Designing a minibinder against a bacterial NIPSNAP domain-containing protein

The target is a bacterial NIPSNAP domain-containing protein with the sequence: MPVVSQVNEPIHELRIYEIFKNNKEAFHERFRDHAARIMKTYGFKIVAIWESEQPNRTEFVYLLEWPDKKTLDDSWAKFKADKEWIEIKKQMAAKHGELVGEIQDRVLYLKDYSPSKSLLVNR

The starting minibinder is: NVFEGAGRDGLDRSERERALAAVREVRARHDSADVRRALRLLRRIARAGSEEEAERLTRELRRVVRRVDRAHGLDLDIAAELYSLLSNV

Predicted starting complex, target first:
Amino acid sequence: MPVVSQVNEPIHELRIYEIFKNNKEAFHERFRDHAARIMKTYGFKIVAIWESEQPNRTEFVYLLEWPDKKTLDDSWAKFKADKEWIEIKKQMAAKHGELVGEIQDRVLYLKDYSPSKSLLVNR
Amino acid sequence: NVFEGAGRDGLDRSERERALAAVREVRARHDSADVRRALRLLRRIARAGSEEEAERLTRELRRVVRRVDRAHGLDLDIAAELYSLLSNV
């Protein structure tokens, strides 16, 4: 069973997206120039963004910090329903085809022996 | 804004209806085993008993749609609809 954070402790969400060498620049453009700013209007707090390289797979990885699971769920629902974001996804898919393959998502709870209690300082 | 219990990687009712319409248009041109599997997955997503089940089935639907696209080449507007629905980012 997962251990739920105590009151006043944030939770984290790690998202791992398969992206494709042939059009990853379009994915990065969509995320950098559009998704990130729209996410911010719905309370997303991005801790870090990475690209992972492997012989047969490129991954886009980002870590979010949330005050609780309810906020996570509510913010994602609002972001997914955002009309500007829906239109951008459709236009970019029409232009570039598939930008995202497999998606993995993990909700994470810091352990009391973690060096840090929060990963998003002063933000 | 109404929160729907489909999960962040799943399809809410409106998204499922759009996906169903798109896959039915694919079936009209390519009635293959994978297209029929996509339709079955959409019905199962609609009846899922948990967000976890709905999200798992949606991941499988994404894989099936990719196979259909590779096998038949989806029309651009159908592909745009399906790929935009199947990725939350």
């Amino acid at each position: 069973m997962p251990v739920v954070s105590q009151v006043n402790e944030p939770i984290h969400e790690l998202r791992i997206y398969e992206i494709f060498k042939n059009n990853k620049e379009a994915f990065h453009e969509r995320f950098r120039d559009h998704a990130a700013r729209i996410m911010k209007t719905y309370g997303f707090k991005i801790v870090a963004i990475w690209e992972s390289e492997q012989p047969n797979r490129t991954e886009f990885v980002y870590l979010l910090e949330w005050p609780d699971k309810k906020t996570l769920d509510d913010s994602w629902a609002k972001f997914k329903a955002d009309k500007e974001w829906i239109e951008i996804k459709k236009q970019m898919a029409a232009k570039h085809g598939e930008l995202v393959g497999e998606i993995q998502d993990r909700v994470l709870y810091l352990k009391d022996y973690s060096p840090s209690k929060s990963l998003l300082v002063n933000r | 804004n109404v929160f729907e219990g489909a999960g962040r990687d799943g399809l809410d009712r409106s998204e499922r209806e759009r996906a169903l319409a798109a896959v039915r248009e694919v079936r009209a041109r390519h009635d293959s085993a994978d297209v029929r599997r996509a339709l079955r997955l959409l019905r199962r997503i609609a009846r899922a008993g948990s967000e976890e089940e709905a999200e798992r089935l949606t991941r499988e639907l994404r894989r099936v749609v990719r196979r259909v696209d590779r096998a038949h080449g989806l029309d651009l507007d159908i592909a745009a609809e399906l790929y935009s629905l199947l990725s939350n980012v």

Every structure and outcome here is a computer prediction, and none has been confirmed by experiment.

In the binder, loop residue R8 forms salt bridges with target E13, D73 and D105 and rests against L72 and W76, but also lies near the positive R15 and K69. Binder L76, in helix 4, only grazes target A94. Is R8A/L76G a help, a hindrance or neither for binding?

Prediction: Neither, really, so the starting design remains the incumbent, the best so far. A8 still touches target W76, while G76 has no steady partner. Relief from repulsion may offset the lost salt bridges.

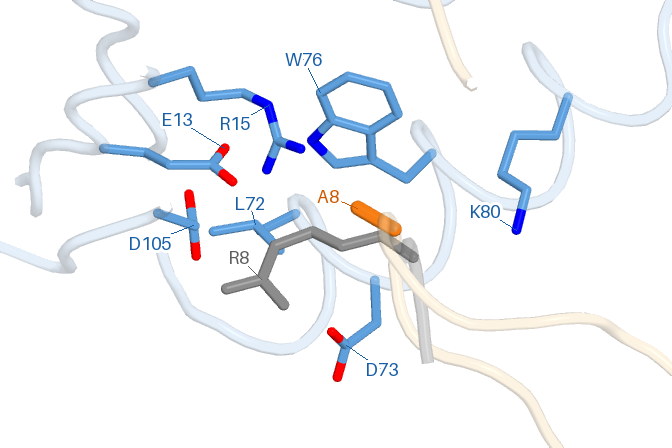
R8A near target E13, R15, D73, W76 and D105, with the old side chain gray, the new one orange and target residues blue. These views use one predicted model apiece and draw its polar contacts as dashes; the text follows the consensus of the predictions, so the two can differ.

Binder N1, at the start of the chain, has no steady target contact, while E81 in helix 4 pairs with target K90. Following N1Y/E81K, how does the binder compare with the incumbent?

Prediction: It binds worse. Neither new residue engages the target. Replacing an acid with a positive charge near a lysine is the likelier cause.

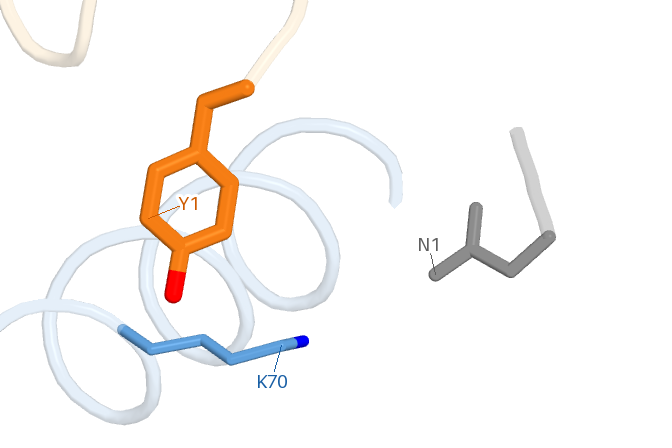
N1Y and target K70, with the old binder laid onto the new pose.

Binder R66, in helix 3, forms salt bridges with target E18 and E98 and leans on F20. The terminal V89 nestles among target Y17, F31, M39, W76, F79 and W85. What is the verdict on R66M/V89I?

Prediction: Strongly detrimental. M66 touches target E98 and G101 but cannot form salt bridges, whereas I89 keeps valine's contacts and adds F27. The missing charge seems the main suspect, though isoleucine may also crowd the pocket.

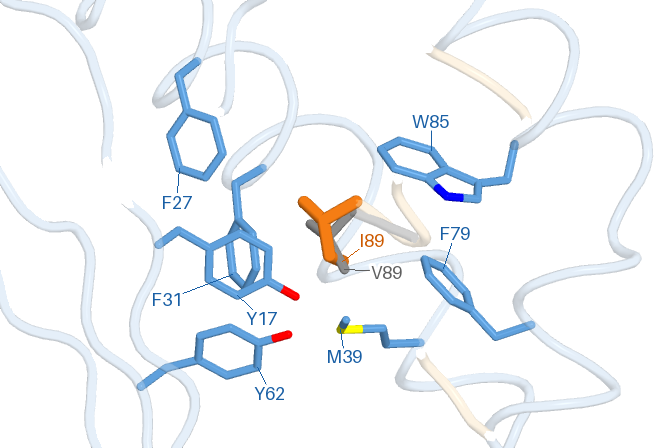
V89I among target Y17, F27, F31, M39, F79 and W85.

Binder E15, in helix 1, pairs with target K80, and R66 pairs with target E18 and E98. Is E15L/R66K an upgrade over the incumbent?

Prediction: No, it is a large downgrade. The mutant cannot be placed reliably on the target, so there are no contacts to inspect. Leucine removes a charge, and lysine may lack arginine's reach and hydrogen-bonding range; either could matter.

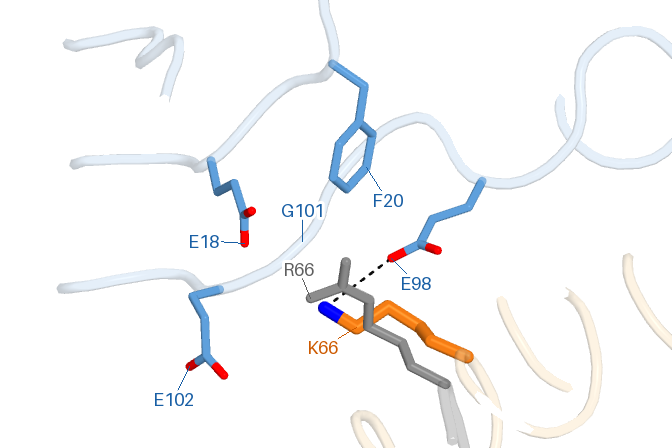
R66K with target E18, F20 and E98.

In helix 4, binder L76 skims target A94, while S84 sits against target K89 and K90 with a backbone hydrogen bond to K89. Is binding preserved in L76F/S84A?

Prediction: No, it is reduced. F76 meets target A94 more fully and A84 keeps serine's contacts, so the contacts do not explain the drop.

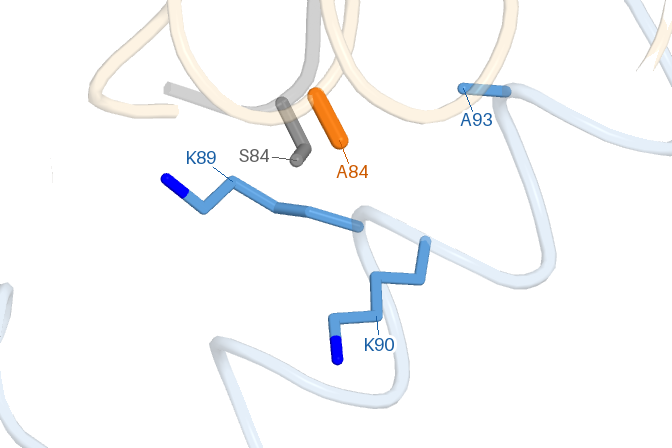
S84A beside target K89, K90 and A93.

Binder F3, in the opening loop, has no lasting contact, while R8 reaches target E13, D73, D105, L72 and W76. Say we introduce F3M/R8Y: gain, loss or no real change?

Prediction: A large loss. M3 stays unengaged, Y8 merely brushes target K80, and binder R66 loses target E18. Since the alanine mutant held up without arginine's salt bridges, a poor fit for the bulky ring is more plausible than lost charge alone.

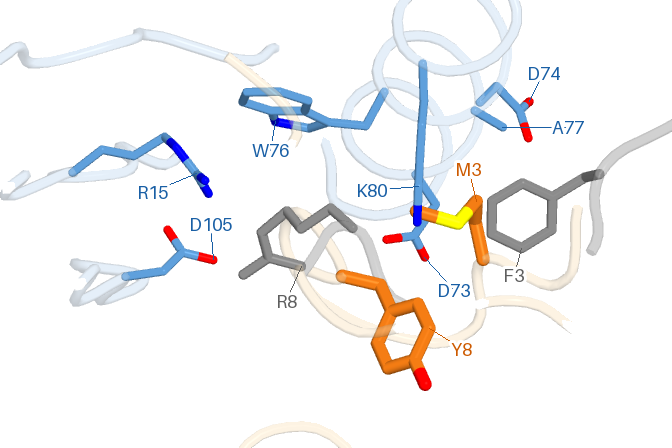
R8Y and F3M with target R15, D73, W76, K80 and D105.

Binder R63, in helix 3, forms a salt bridge with target E102, and S84 lies against target K89 and K90. Does R63H/S84V help, hinder or do neither?

Prediction: A serious hindrance. No dependable binding arrangement emerges. Branched valine may suit that close helical contact poorly, but its effect cannot be separated from histidine's.

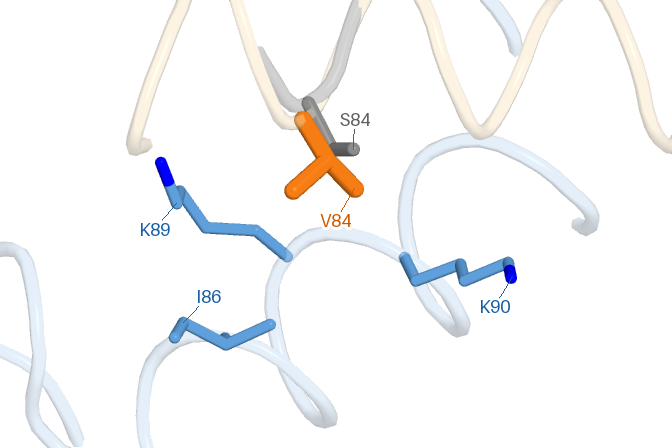
S84V near target I86, K89 and K90, with the mutant laid onto the earlier design's pose.

In the binder's tail, N88 hydrogen-bonds to target R15, Y17 and W85, and V89 occupies the aromatic pocket. How does N88E/V89I compare with the incumbent?

Prediction: It binds far worse, and its position on the target is uncertain. Glutamate lengthens the side chain and trades an amide that can donate hydrogen bonds for a charge, which may be costly here. Isoleucine, now in another poor mutant, is also suspect.

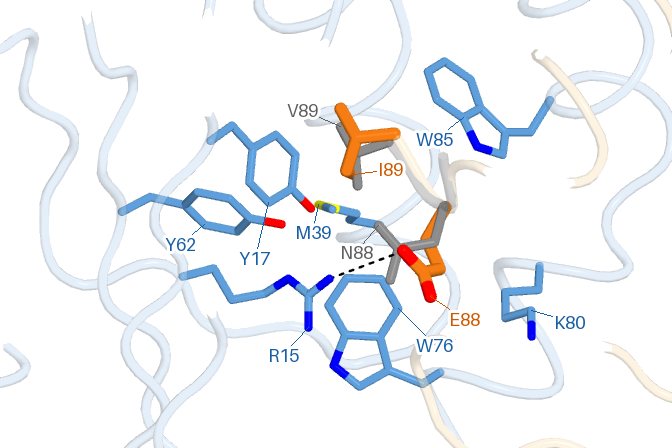
V89I and N88E with target R15, Y17, M39, W76 and W85.

Binder R8 lies among the target's acidic E13, D73 and D105 and basic R15 and K69, while R63 pairs with target E102. Your verdict on R8P/R63I?

Prediction: Beneficial, and this mutant becomes the incumbent. P8 rests on target W76 and makes a backbone hydrogen bond to K80, while I63 has no steady contact. Binder E51 gains a salt bridge to target K69, S87 a hydrogen bond to R30, and V89 shifts toward F27. Those shifts also accompanied R8A/L76G without benefit, so proline's stiffening of the loop may be the difference, although R63I could contribute.

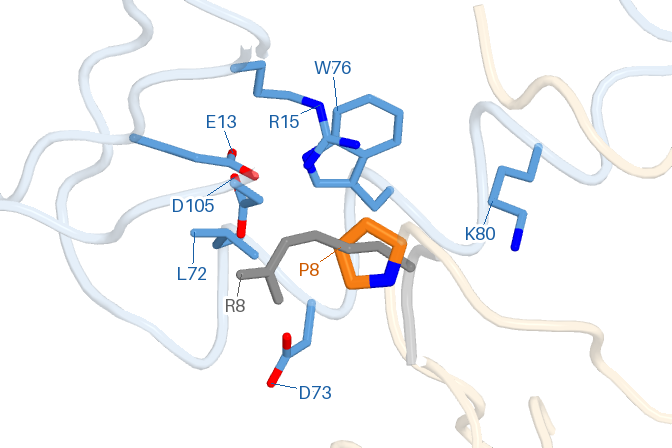
R8P with target R15, L72, D73, W76, K80 and D105.

Binder E51, in helix 3, now pairs with target K69 but lies near the like-charged D73, and L76 rests on target A94. Does E51D/L76M upgrade the incumbent?

Prediction: No, it is a sideways move, and is not kept. M76 preserves the contact, while the shorter D51 loses the salt bridge, which therefore seems dispensable.

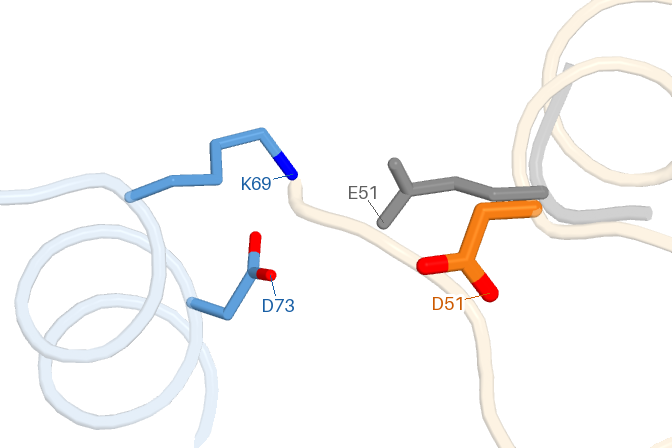
E51D with target K69 and D73.

Binder L76 contacts target A94, and E81 pairs with target K90. Does binding hold up in L76M/E81L?

Prediction: No, it weakens. M76 only skims target A94, and L81 finds no partner. Methionine was tolerated in the previous mutant, which points to the loss of glutamate, as E81K also suggested.

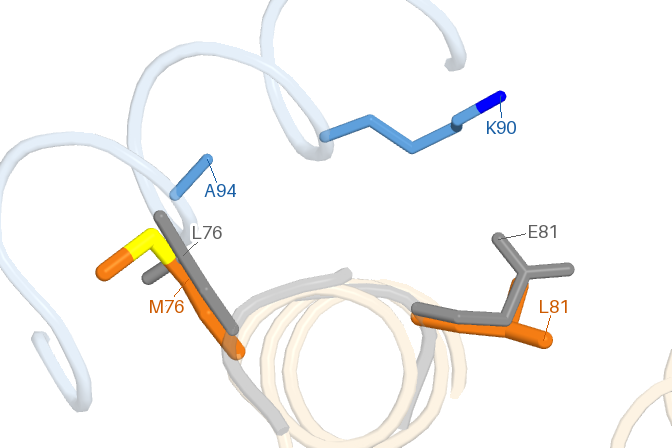
L76M and E81L with target K90 and A94.

In the opening loop, binder D9 forms a salt bridge with target R15 despite the nearby D105, and G10 makes a backbone hydrogen bond to target K80. Would D9Q/G10E bring a gain, a loss or no real change?

Prediction: A heavy loss. Q9 trades the salt bridge for contacts with target I103 and D105. E10 keeps its backbone bond, but binder P8 loses its own to K80. The loop may need aspartate's charge, glycine's freedom to bend, or both.

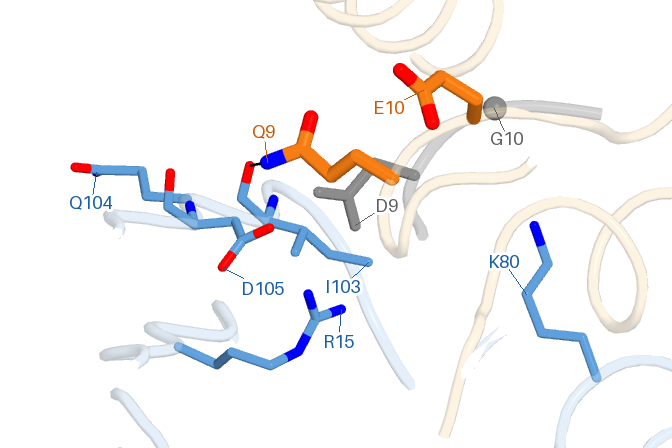
D9Q and G10E with target R15, K80, I103 and D105.

Binder loop residue D12 makes no steady target contact, and L76 lies against target A94. Is D12N/L76R a help, a hindrance or neither?

Prediction: A help, and both mutations join R8P/R63I in the incumbent. N12 remains unengaged and R76 hardly reaches target A94, so the contacts offer no explanation. Both mutations make the binder more positive, which might act indirectly.

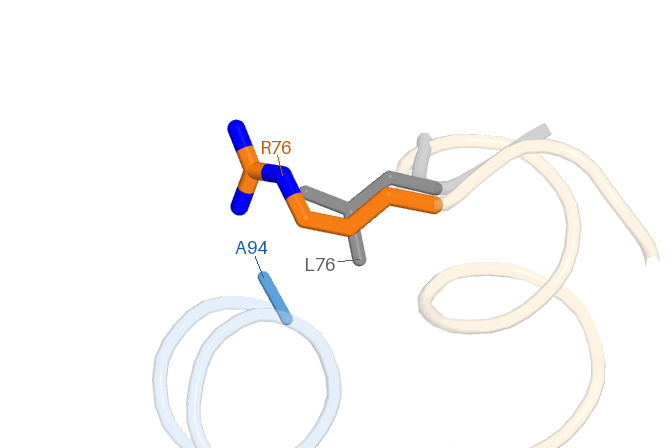
L76R beside target A94.

Binder P8 rests on target W76 and bonds through its backbone to K80, while R76 grazes target A94. After P8Q/R76M, how does binding compare with the incumbent's?

Prediction: It is worse. Q8 touches target L72 and W76 and hydrogen-bonds to D105, and M76 settles against A94, but binder S87 loses target R30 and V89 loses F27. The new contacts apparently cannot repay giving up proline's rigidity, the arginine, or both.

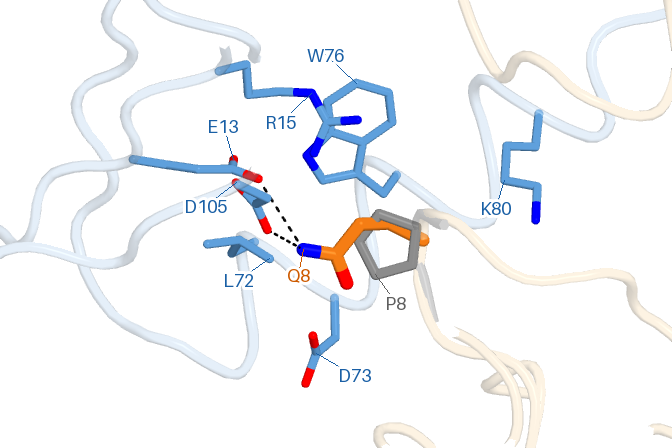
P8Q with target R15, L72, W76, K80 and D105.

Binder E15 pairs with target K80, and V89 now contacts target Y17, F27, F31 and W76. What verdict would you give E15D/V89A?

Prediction: Detrimental. D15 scarcely reaches target K80, A89 loses F27 and W76 while picking up F79, and neighboring binder N88 lets go of Y17 and W76. Both replacements are probably too short for their sites.

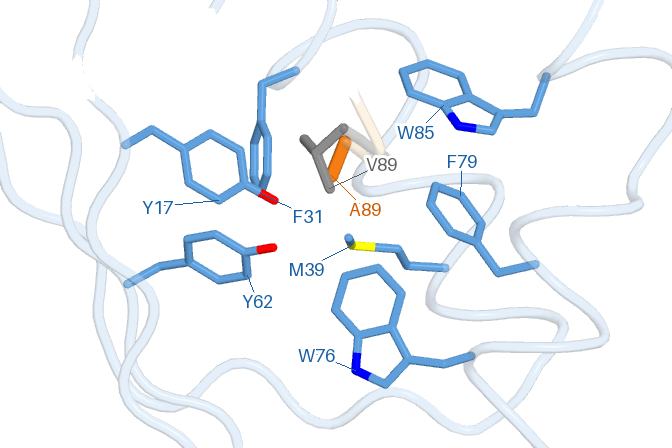
V89A among target Y17, F31, W76 and F79.

Binder R59, in helix 3, brushes target I103, and Y83, in helix 4, lies against target E98. Is R59E/Y83A an upgrade?

Prediction: No, it is a steep downgrade. E59 puts a negative charge against target E102, A83 leaves E98 and just skims A93, and binder R62 loses its hydrogen bond to the backbone of target G101. Repulsion and the missing ring could both contribute.

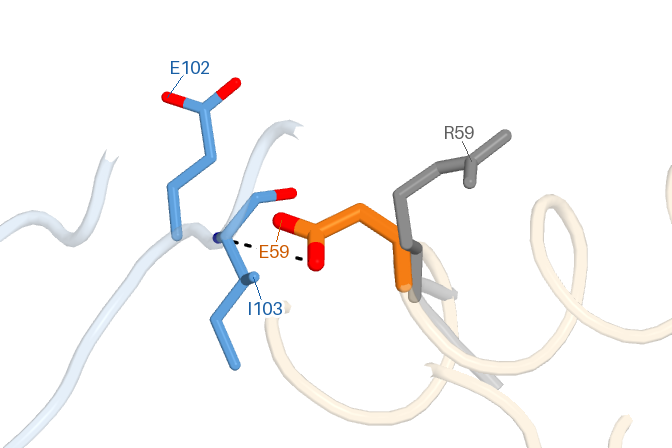
R59E with target E102 and I103.

Binder G10 bonds through its backbone to target K80, and S84 sits against target K89 and K90. Is binding preserved with G10W/S84W?

Prediction: No, it is greatly reduced. Both tryptophans keep the old contacts, and W84 adds target I86. However, binder G7 and P8 lose their backbone bonds to target K80, and R62 its bond to G101, suggesting that the bulk displaces the surrounding structure.

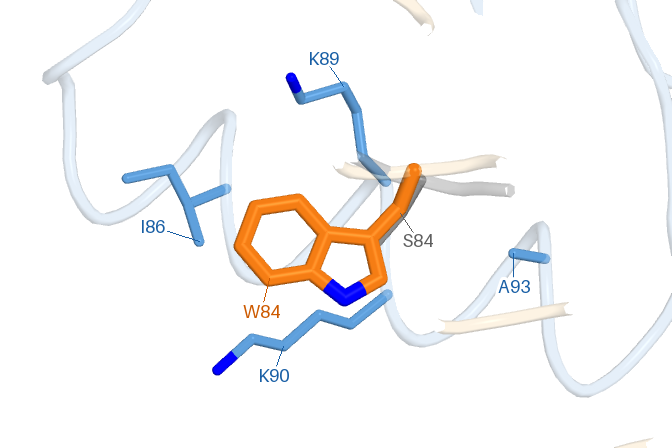
S84W with target I86, K89, K90 and A93.

Binder A80, in helix 4, fits against target A93 and A94, while S87 in the tail hydrogen-bonds to target R30 and K89 and touches V100. Say we make A80F/S87R: gain, loss or no real change?

Prediction: A large loss, with no trustworthy placement on the target. Phenylalanine may be too big for alanine's space, and arginine would bring bulk and positive charge near target R30 and K89.

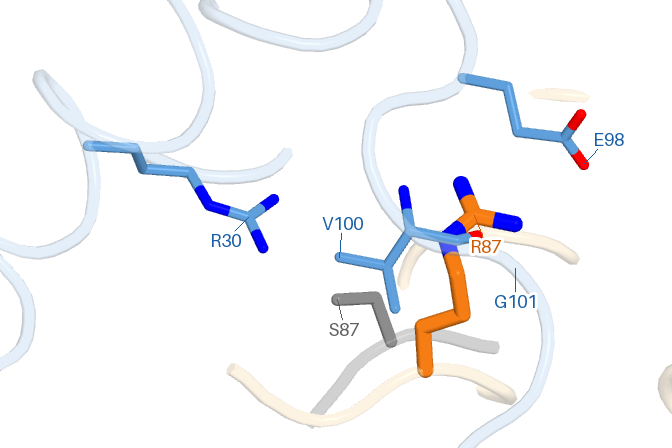
S87R with target R30, E98, V100 and G101.

The best design overall carries R8P/D12N/R63I/L76R and is predicted to bind far better than the start. Its sequence is: NVFEGAGPDGLNRSERERALAAVREVRARHDSADVRRALRLLRRIARAGSEEEAERLTRELRIVVRRVDRAHGLDRDIAAELYSLLSNV

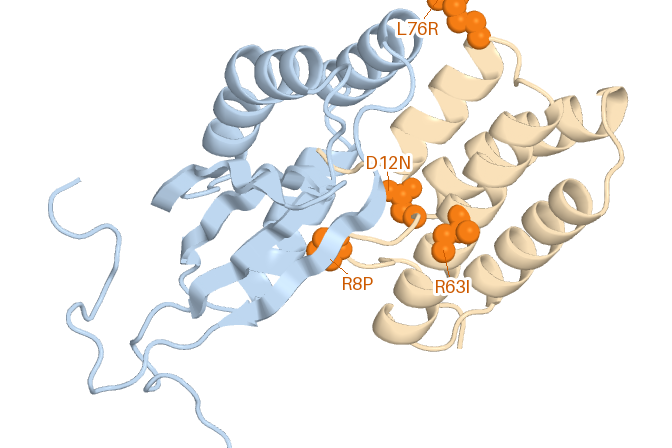
The final complex, with the target pale blue, the binder pale orange and side chains that differ from the start as orange spheres.

What, then, does this target want? Because the mutations came in pairs, lessons about single positions are inferences. The predictions favor a binder tail with valine at 89 in the pocket of target Y17, F27, F31 and W76, supported by the small polar S87 and N88 bonding to target R30 and Y17. In the opening loop they favor proline at 8 against target W76, aspartate at 9 for R15, and glycine at 10, with the backbone and a full-length glutamate at 15 holding target K80.

On helix 3, the predictions favor arginines at 59, 62 and 66, along the target's E98 to I103 stretch. On helix 4 they favor the small A80 and S84 against target K89 to A94, and Y83 against target E98. Glutamate at 81 also seems worth keeping, although its salt bridge to target K90 is not evident in the final model. Positions 51, 63 and 76 appear more forgiving, and the benefit that came with N12 and R76 remains unexplained.

The predictions disfavor bulky residues at binder positions 8, 10, 80, 84 and 87, resizing V89, and placing an acid against target E102. Extra contacts alone do not make a better design here: preserving the fit of the loop and tail appears to count for more.